Side-chain substitutions in a minibinder against a Methylobacterium nucleotidyl transferase domain

The starting design is a 70-residue minibinder set against a polymerase nucleotidyl transferase domain-containing protein from Methylobacterium.

Target: MTKPASVAELVPATGEYPALKTLLKRIEAVYAPEDVLLFGSRAKGTAGPDSDWDLLVVLPDDADERLLDPLLGYETQRGSGIYADVLCSFKSEFLADLGVANSRTRDIAGHAVRVFSR

Starting design: QRKYSKEELEKLAESMSPKRRRLFLKLLEIAGSVVYNSDGTLEISVPGEGEKTLSWEQLEAYLYKKEKKQ

The predicted pose of the binder on its target:
């Protein structure tokens, strides 16, 4: 795609992840996200029992930039029953980075599954 | 991005699985500074080696090589 309109067009929704239930509810309340993507070993199907849950929260572009702080991700996942790395990106920056060869975002989008959408 | 205090870095470590926490705490023993980026990469400065940006997989490999040097 040379001009994607939304994350939902690029990243499929697949499966259910019961272990994420509590954390996703908190993420919705804290971040008010447009999308949440699961990536890394859990999305690739290569996870062991001790693997982290890697999440990317896609924010509307008018969201407070303080939501990008990884410490907020720590506070949000604390006590949720799993170890999760809760990362954030503004939607426009996520979509722009998809156009960059070998970007981390392009790698994520190539394997991610969408676990929440508005 | 901002630099994090030791207390803040320890809070981040608590969110990690045991394996990642072990790697992260080893990193904190040798790095002069660590920045955790919003894309999940770590920007580190190690005295005598300059700055690096590493994924978790690259960090594991780096620390393994570091431990093998005497």
């Amino acid at each position: 795609m040379t001009k994607p309109a939304s994350v939902a067009e690029l990243v499929p929704a697949t499966g259910e992840y019961p272990a994420l239930k509590t954390l996703l509810k908190r993420i919705e309340a804290v971040y008010a996200p447009e999308d949440v993507l699961l990536f890394g070993s859990r999305a690739k199907g290569t996870a062991g029992p001790d693997s982290d849950w890697d999440l990317l929260v896609v924010l509307p572009d008018d969201a407070d930039e303080r939501l990008l702080d990884p410490l907020l991700g720590y506070e949000t996942q604390r006590g949720s029953g799993i170890y999760a790395d809760v990362l954030c990106s503004f939607k426009s920056e996520f979509l722009a980075d998809l156009g960059v060869a070998n970007s981390r975002t392009r790698d994520i989008a190539g394997h991610a599954v969408r676990v929440f959408s508005r | 991005q901002r630099k994090y205090s030791k207390e803040e870095l320890e809070k981040l470590a608590e969110s990690m699985s045991p394996k990642r926490r072990r790697l992260f705490l080893k990193l904190l023993e040798i790095a002069g500074s660590v920045v955790y980026n919003s894309d999940g990469t770590l920007e580190i400065s190690v005295p005598g080696e300059g700055e690096k940006t590493l994924s978790w997989e690259q960090l594991e490999a780096y620390l393994y090589k570091k431990e093998k040097k005497q």

The binder's first helix lies along target Pro70, Leu71, Tyr74 and Gln77. Arg20, on its second helix, forms salt bridges with target Asp52, Asp54 and Asp85, while a strand and loop reach target Asp85 and Arg104. All structures and effects here are computed, and none is confirmed by experiment. Each round modifies the reference, meaning the best design so far.

1. Tyr36 to Leu and Asp39 to Thr leave predicted affinity about level, and neither is kept. Strand position 36 trades its hydrogen bond to target Asp85 for nonpolar contact with Pro70. Loop position 39 retains its backbone hydrogen bond to target Arg104 but stops resting against it.

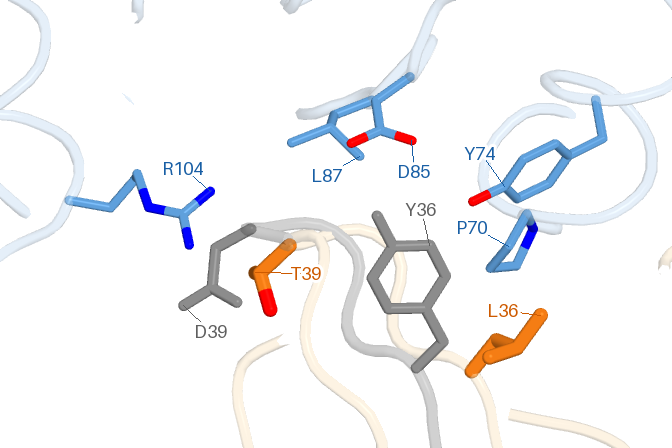
Tyr36 to Leu and Asp39 to Thr near target Pro70, Asp85 and Arg104, with old side chains gray, new ones orange and target residues blue. The close-ups each come from a single predicted structure, whose polar contacts are dashed; only those that persist from model to model count as bonds in the text.

2. With Arg20 to His and Arg21 to Glu, predicted affinity falls sharply. The variant has no reliable placement. Arg21 only grazes target Tyr83, so the likelier cause is replacing Arg20 with a shorter, mostly neutral residue, although Glu21 also adds negative charge near the target's aspartates.

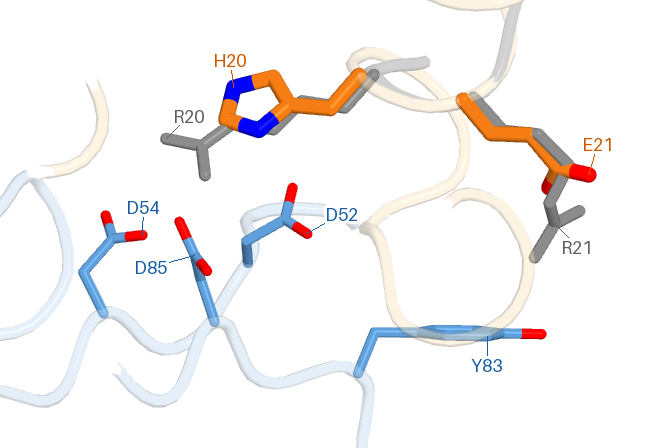
Arg20 to His and Arg21 to Glu, overlaid on the reference pose near target Asp52, Asp54, Tyr83 and Asp85.

3. Ser15 to Lys is expected to give a much weaker binder. The serine sits against target Tyr74 and Gln77, and with lysine the docking becomes uncertain. A long, charged side chain probably fits poorly at this close approach of the first helix.

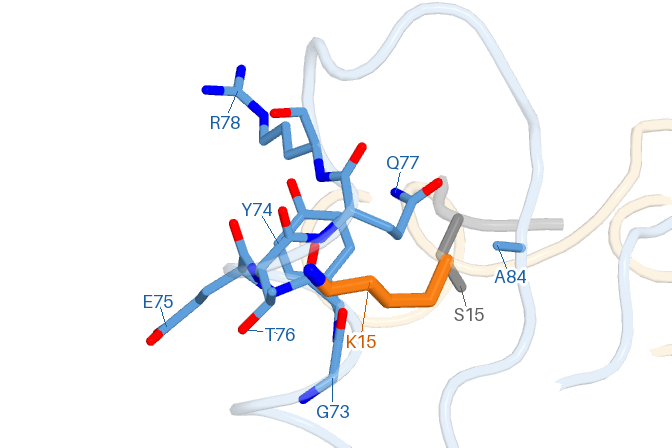
Ser15 to Lys, overlaid on the reference pose near target Tyr74, Gln77 and Ala84.

4. Predicted affinity drops steeply with Leu12 to Ile and Arg20 to Asp. No dependable pose remains. Asp20 would face the target aspartates that arginine pairs with, suggesting repulsion, though Ile12 may also disturb the fit against target Pro70 and Leu71.

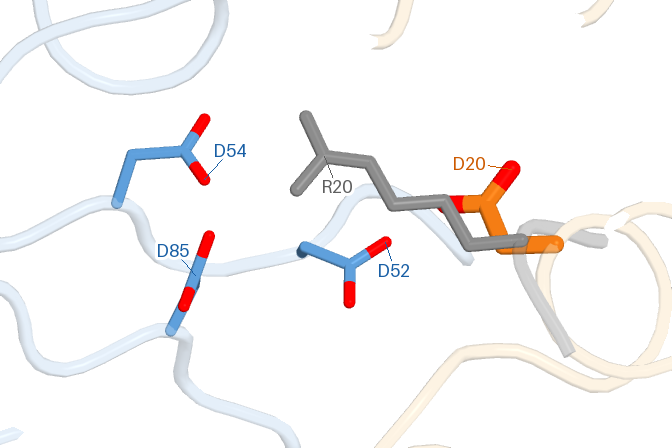
Arg20 to Asp, overlaid on the reference pose beside target Asp52, Asp54 and Asp85.

5. Asp39 to Leu is expected to make a stronger binder and becomes the reference. Leucine preserves the backbone hydrogen bond and contact with target Arg104 while also reaching Leu56 and Asp97. The gain plausibly comes from covering nonpolar surface and removing a negative charge near target Asp97.

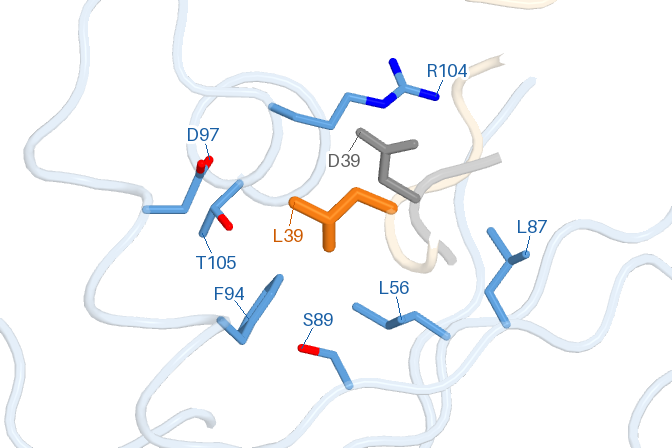
Asp39 to Leu among target Leu56, Phe94, Asp97 and Arg104.

6. With Tyr4 to Leu and Glu8 to Asp, predicted affinity rises, and both are carried forward. The smaller residues keep their partners, target Pro70 and Leu71 respectively, so local contacts do not explain the gain. Elsewhere, binder Leu39 now meets target Phe94, and binder Gly40 makes a backbone hydrogen bond to Arg104.

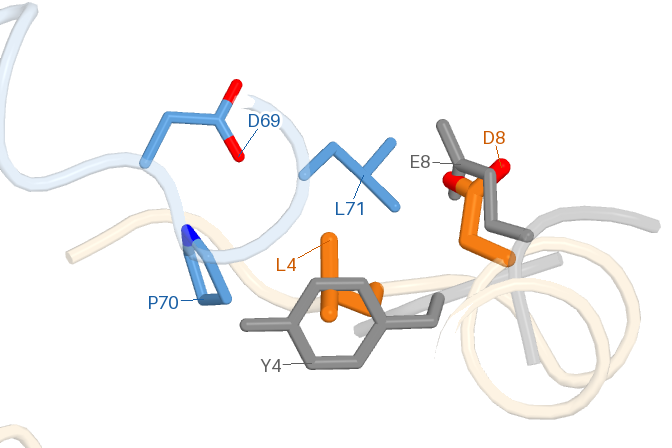
Tyr4 to Leu and Glu8 to Asp beside target Asp69, Pro70 and Leu71.

7. Ser15 to Pro, Ser17 to Thr and Asn37 to Thr together are expected to yield a far weaker binder. Its position on the target is unresolved. Proline may distort the first helix near target Gln77, and threonine may crowd the loop bonded to Asp52. Asn37 only brushes target Leu87, but no single cause is isolated.

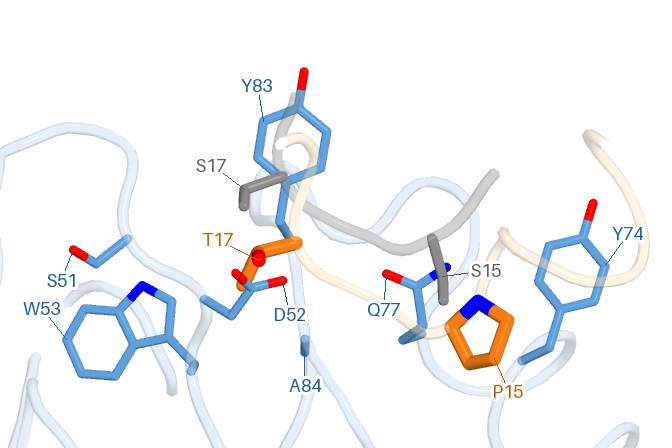
Ser15 to Pro and Ser17 to Thr, overlaid on the reference pose near target Asp52, Gln77 and Tyr83.

8. Arg21 to Leu and Leu39 to Val send predicted affinity sharply down. Valine keeps the backbone bond to target Arg104 but loses the packing against it and against Leu56, Phe94 and Asp97, apparently being too short. Leu21 makes no lasting contact, and the loss of its positive charge may contribute.

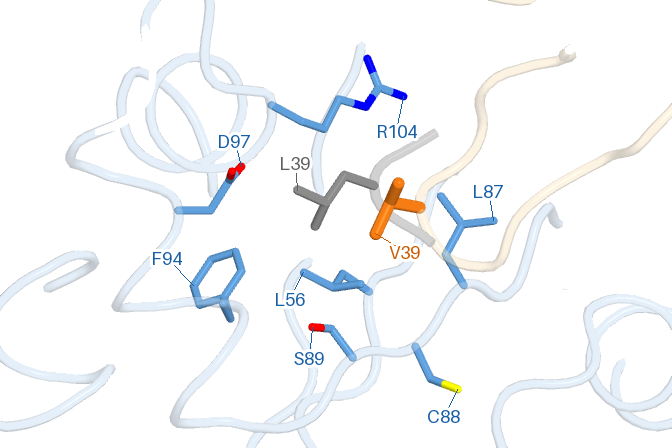
Leu39 to Val near target Leu56, Phe94, Asp97 and Arg104.

9. Leu12 to Phe with Trp56 to Tyr is expected to be a weaker binder. Phenylalanine holds target Pro70 but loses Leu71, suggesting that the ring fits this patch less well. Either residue at binder position 56, in the third helix, only skims target Asp85.

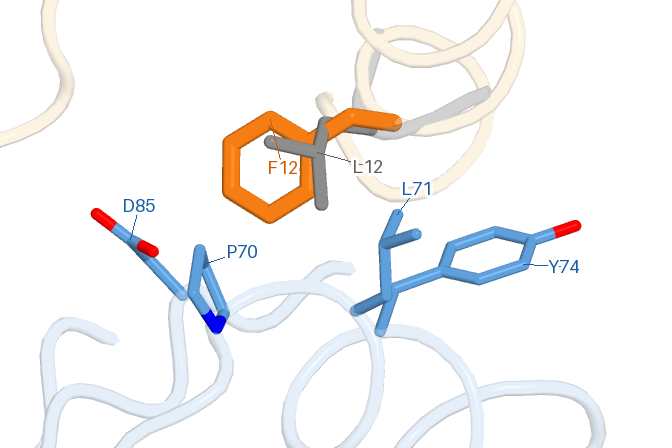
Leu12 to Phe beside target Pro70, Leu71 and Tyr74.

10. Predicted affinity falls heavily on changing Leu12 to Glu and Glu57 to Ser. The variant cannot be placed with confidence. Glu57 is marginal, just reaching target Lys44, so the more probable cause is a carboxylate pressed against nonpolar target Pro70 and Leu71.

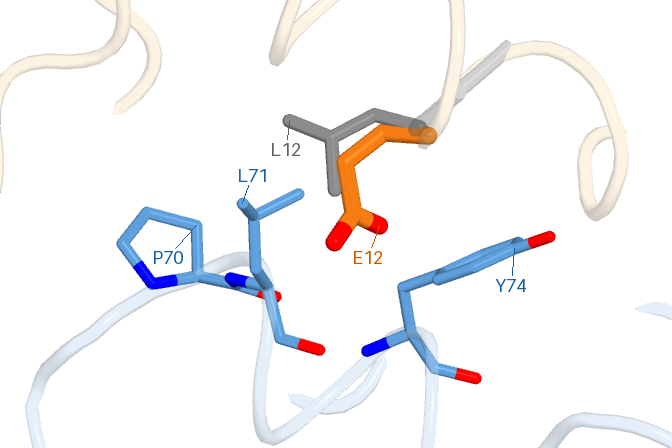
Leu12 to Glu, overlaid on the reference pose near target Pro70, Leu71 and Tyr74.

11. For Ser15 to Leu and Leu39 to Tyr, predicted affinity falls. Leu15 finds room against target Tyr74, Glu75 and Arg78, but hydrogen bonds from binder Glu14 to Tyr74 and from the Ser17 backbone to Asp52 disappear. Tyr39 hydrogen bonds to target Asp97 while giving up Leu56, Phe94 and the backbone bond to Arg104. Either exchange could be responsible.

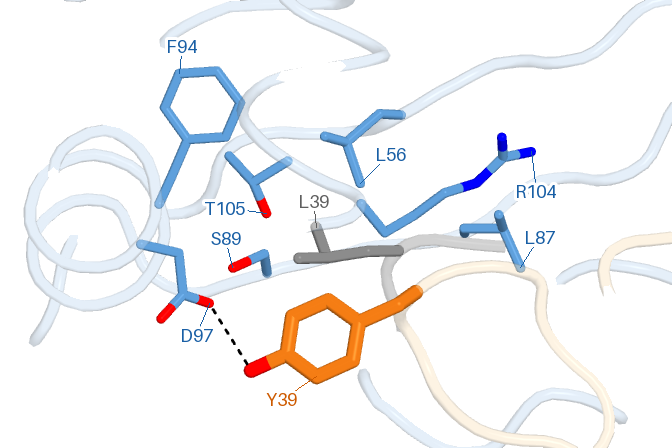
Leu39 to Tyr among target Leu56, Phe94, Asp97 and Arg104.

12. Pro18 to Ala and Leu39 to Phe are expected to produce a weaker binder. Ala18, early in the second helix, loses proline's contact with target Tyr83. Phe39 reaches target Ile108 but leaves Leu56, and the backbone bonds from binder positions 39 and 40 to Arg104 vanish, suggesting that the ring displaces the loop.

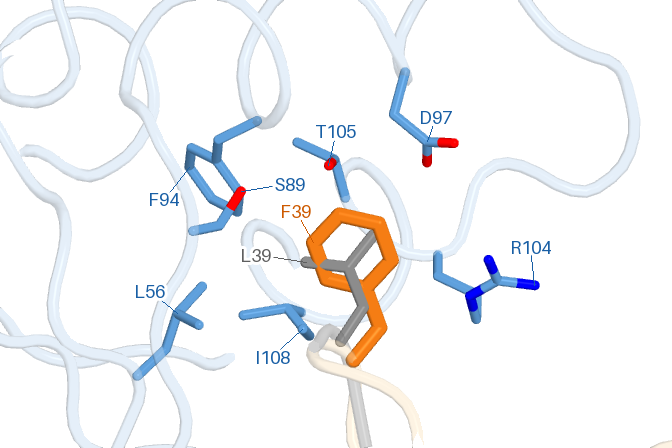
Leu39 to Phe near target Leu56, Phe94, Arg104 and Ile108.

13. Predicted affinity rises with Tyr36 to Lys and Glu43 to Thr, and this pair enters the reference. Lysine replaces tyrosine's hydrogen bond to target Asp85 with a salt bridge, giving up contact with Leu87. That pairing is the likely benefit, although Thr43, which has no stable contact, also removes negative charge from a binder facing an acidic surface.

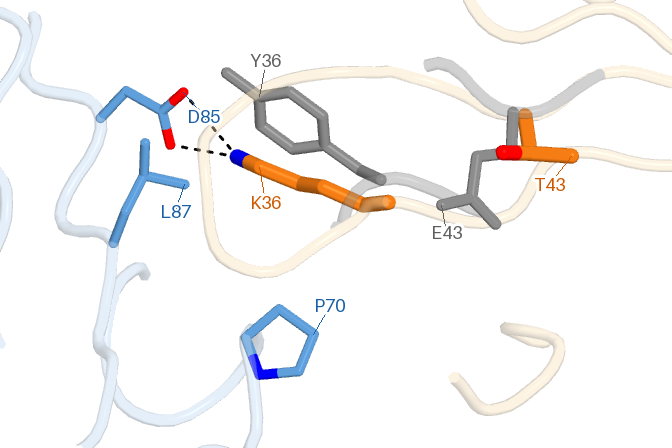
Tyr36 to Lys and Glu43 to Thr, with target Pro70, Asp85 and Leu87.

14. Gln1 to Pro and Lys66 to Arg leave predicted affinity essentially unchanged and are dropped. These positions, at the amino terminus and in the third helix, make no persistent target contact before or after.

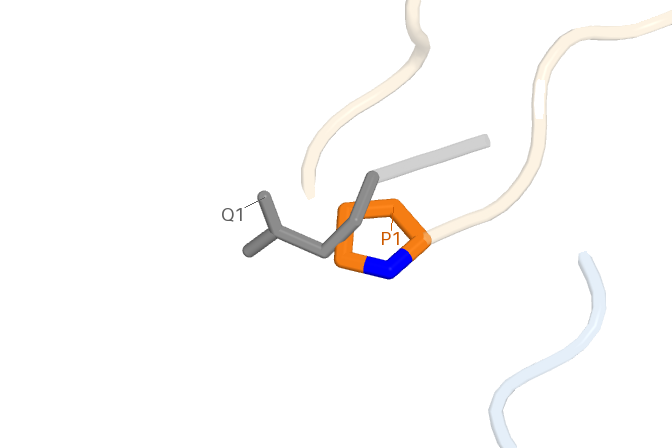
Gln1 to Pro, with no target residue close enough to be drawn.

15. Ser17 to Ala with Gln58 to Glu is expected to bind about as well as the reference, which stands. Alanine loses the side-chain hydrogen bond to target Asp52 but keeps the backbone one and the contact with Tyr83, so the hydroxyl seems dispensable. Binder position 58 stays clear of the target.

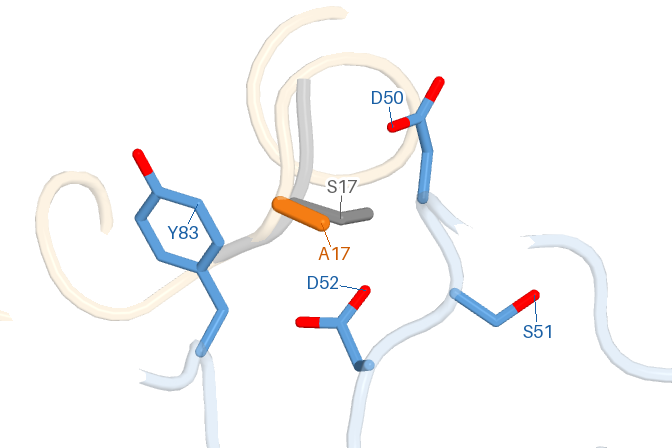
Ser17 to Ala beside target Asp52 and Tyr83.

16. Predicted affinity holds steady with Lys3 to Glu and Ser17 to Ala, and neither is adopted. Binder position 3 has no regular partner, and Ala17 again bonds to target Asp52 through its backbone. As in round 15, binder Pro18 loses target Tyr83 at no evident cost.

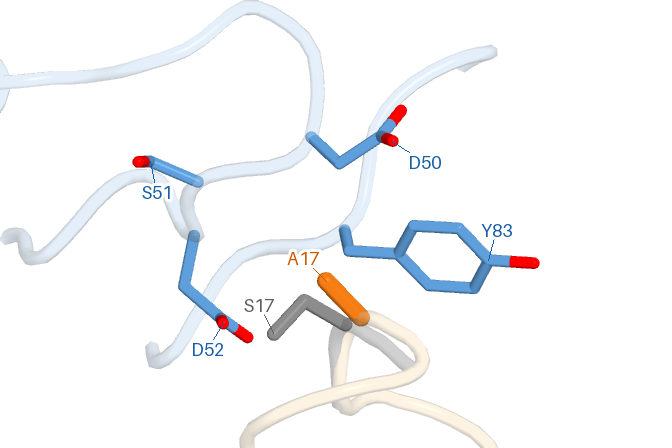
Ser17 to Ala near target Asp50, Ser51, Asp52 and Tyr83.

17. Ser17 to Ala, Leu28 to Ile and Glu57 to Leu are expected to give a stronger binder, and all are kept. Ala17 now also nestles against target Asp52, binder Arg20 regains a salt bridge to Asp85, and binder Lys36 meets Pro70. Because Ala17 brought no gain with other partners, Ile28 or Leu57 may contribute indirectly, but neither has a steady target contact to show how.

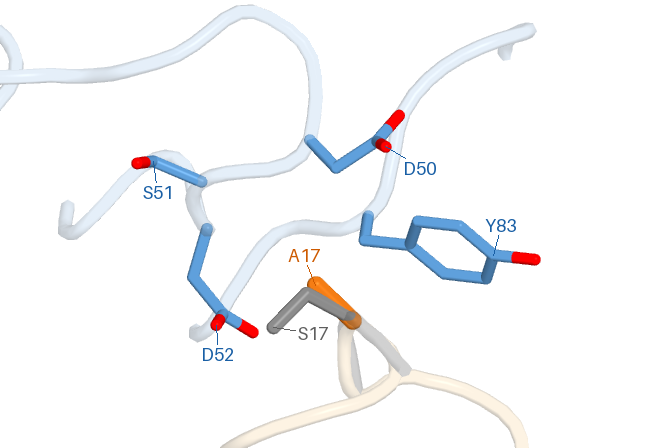
Ser17 to Ala, with target Asp50, Asp52 and Tyr83.

The round 17 design is the best overall, with a confidently modelled interface and a predicted affinity far above that of the start. It carries Leu4, Asp8, Ala17, Ile28, Lys36, Leu39, Thr43 and Leu57.

Final design: QRKLSKEDLEKLAESMAPKRRRLFLKLIEIAGSVVKNSLGTLTISVPGEGEKTLSWLQLEAYLYKKEKKQ

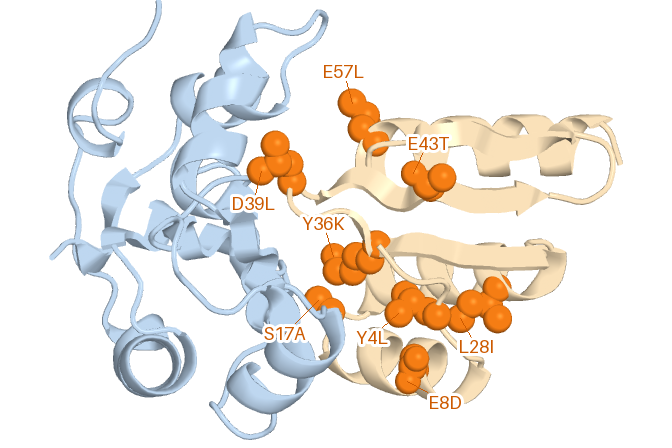
The final complex, with the target pale blue, the binder pale orange and side chains that differ from the start as orange spheres.

For this target, the predictions favor positive charge facing its Asp52, Asp54 and Asp85, supplied by binder Arg20 and Lys36. At binder position 39 they favor leucine, which reaches target Leu56 while preserving the backbone bond to Arg104. Along the first helix they favor Leu12 against target Pro70 and a small serine at 15 against Gln77. Binder position 17 accepts serine or alanine, with its backbone bonded to target Asp52.

The predictions argue most directly against lysine at binder position 15. They also disfavor replacing Arg20, placing charge or a ring at 12, and using valine or aromatic residues at 39, although each of these appears only alongside other substitutions.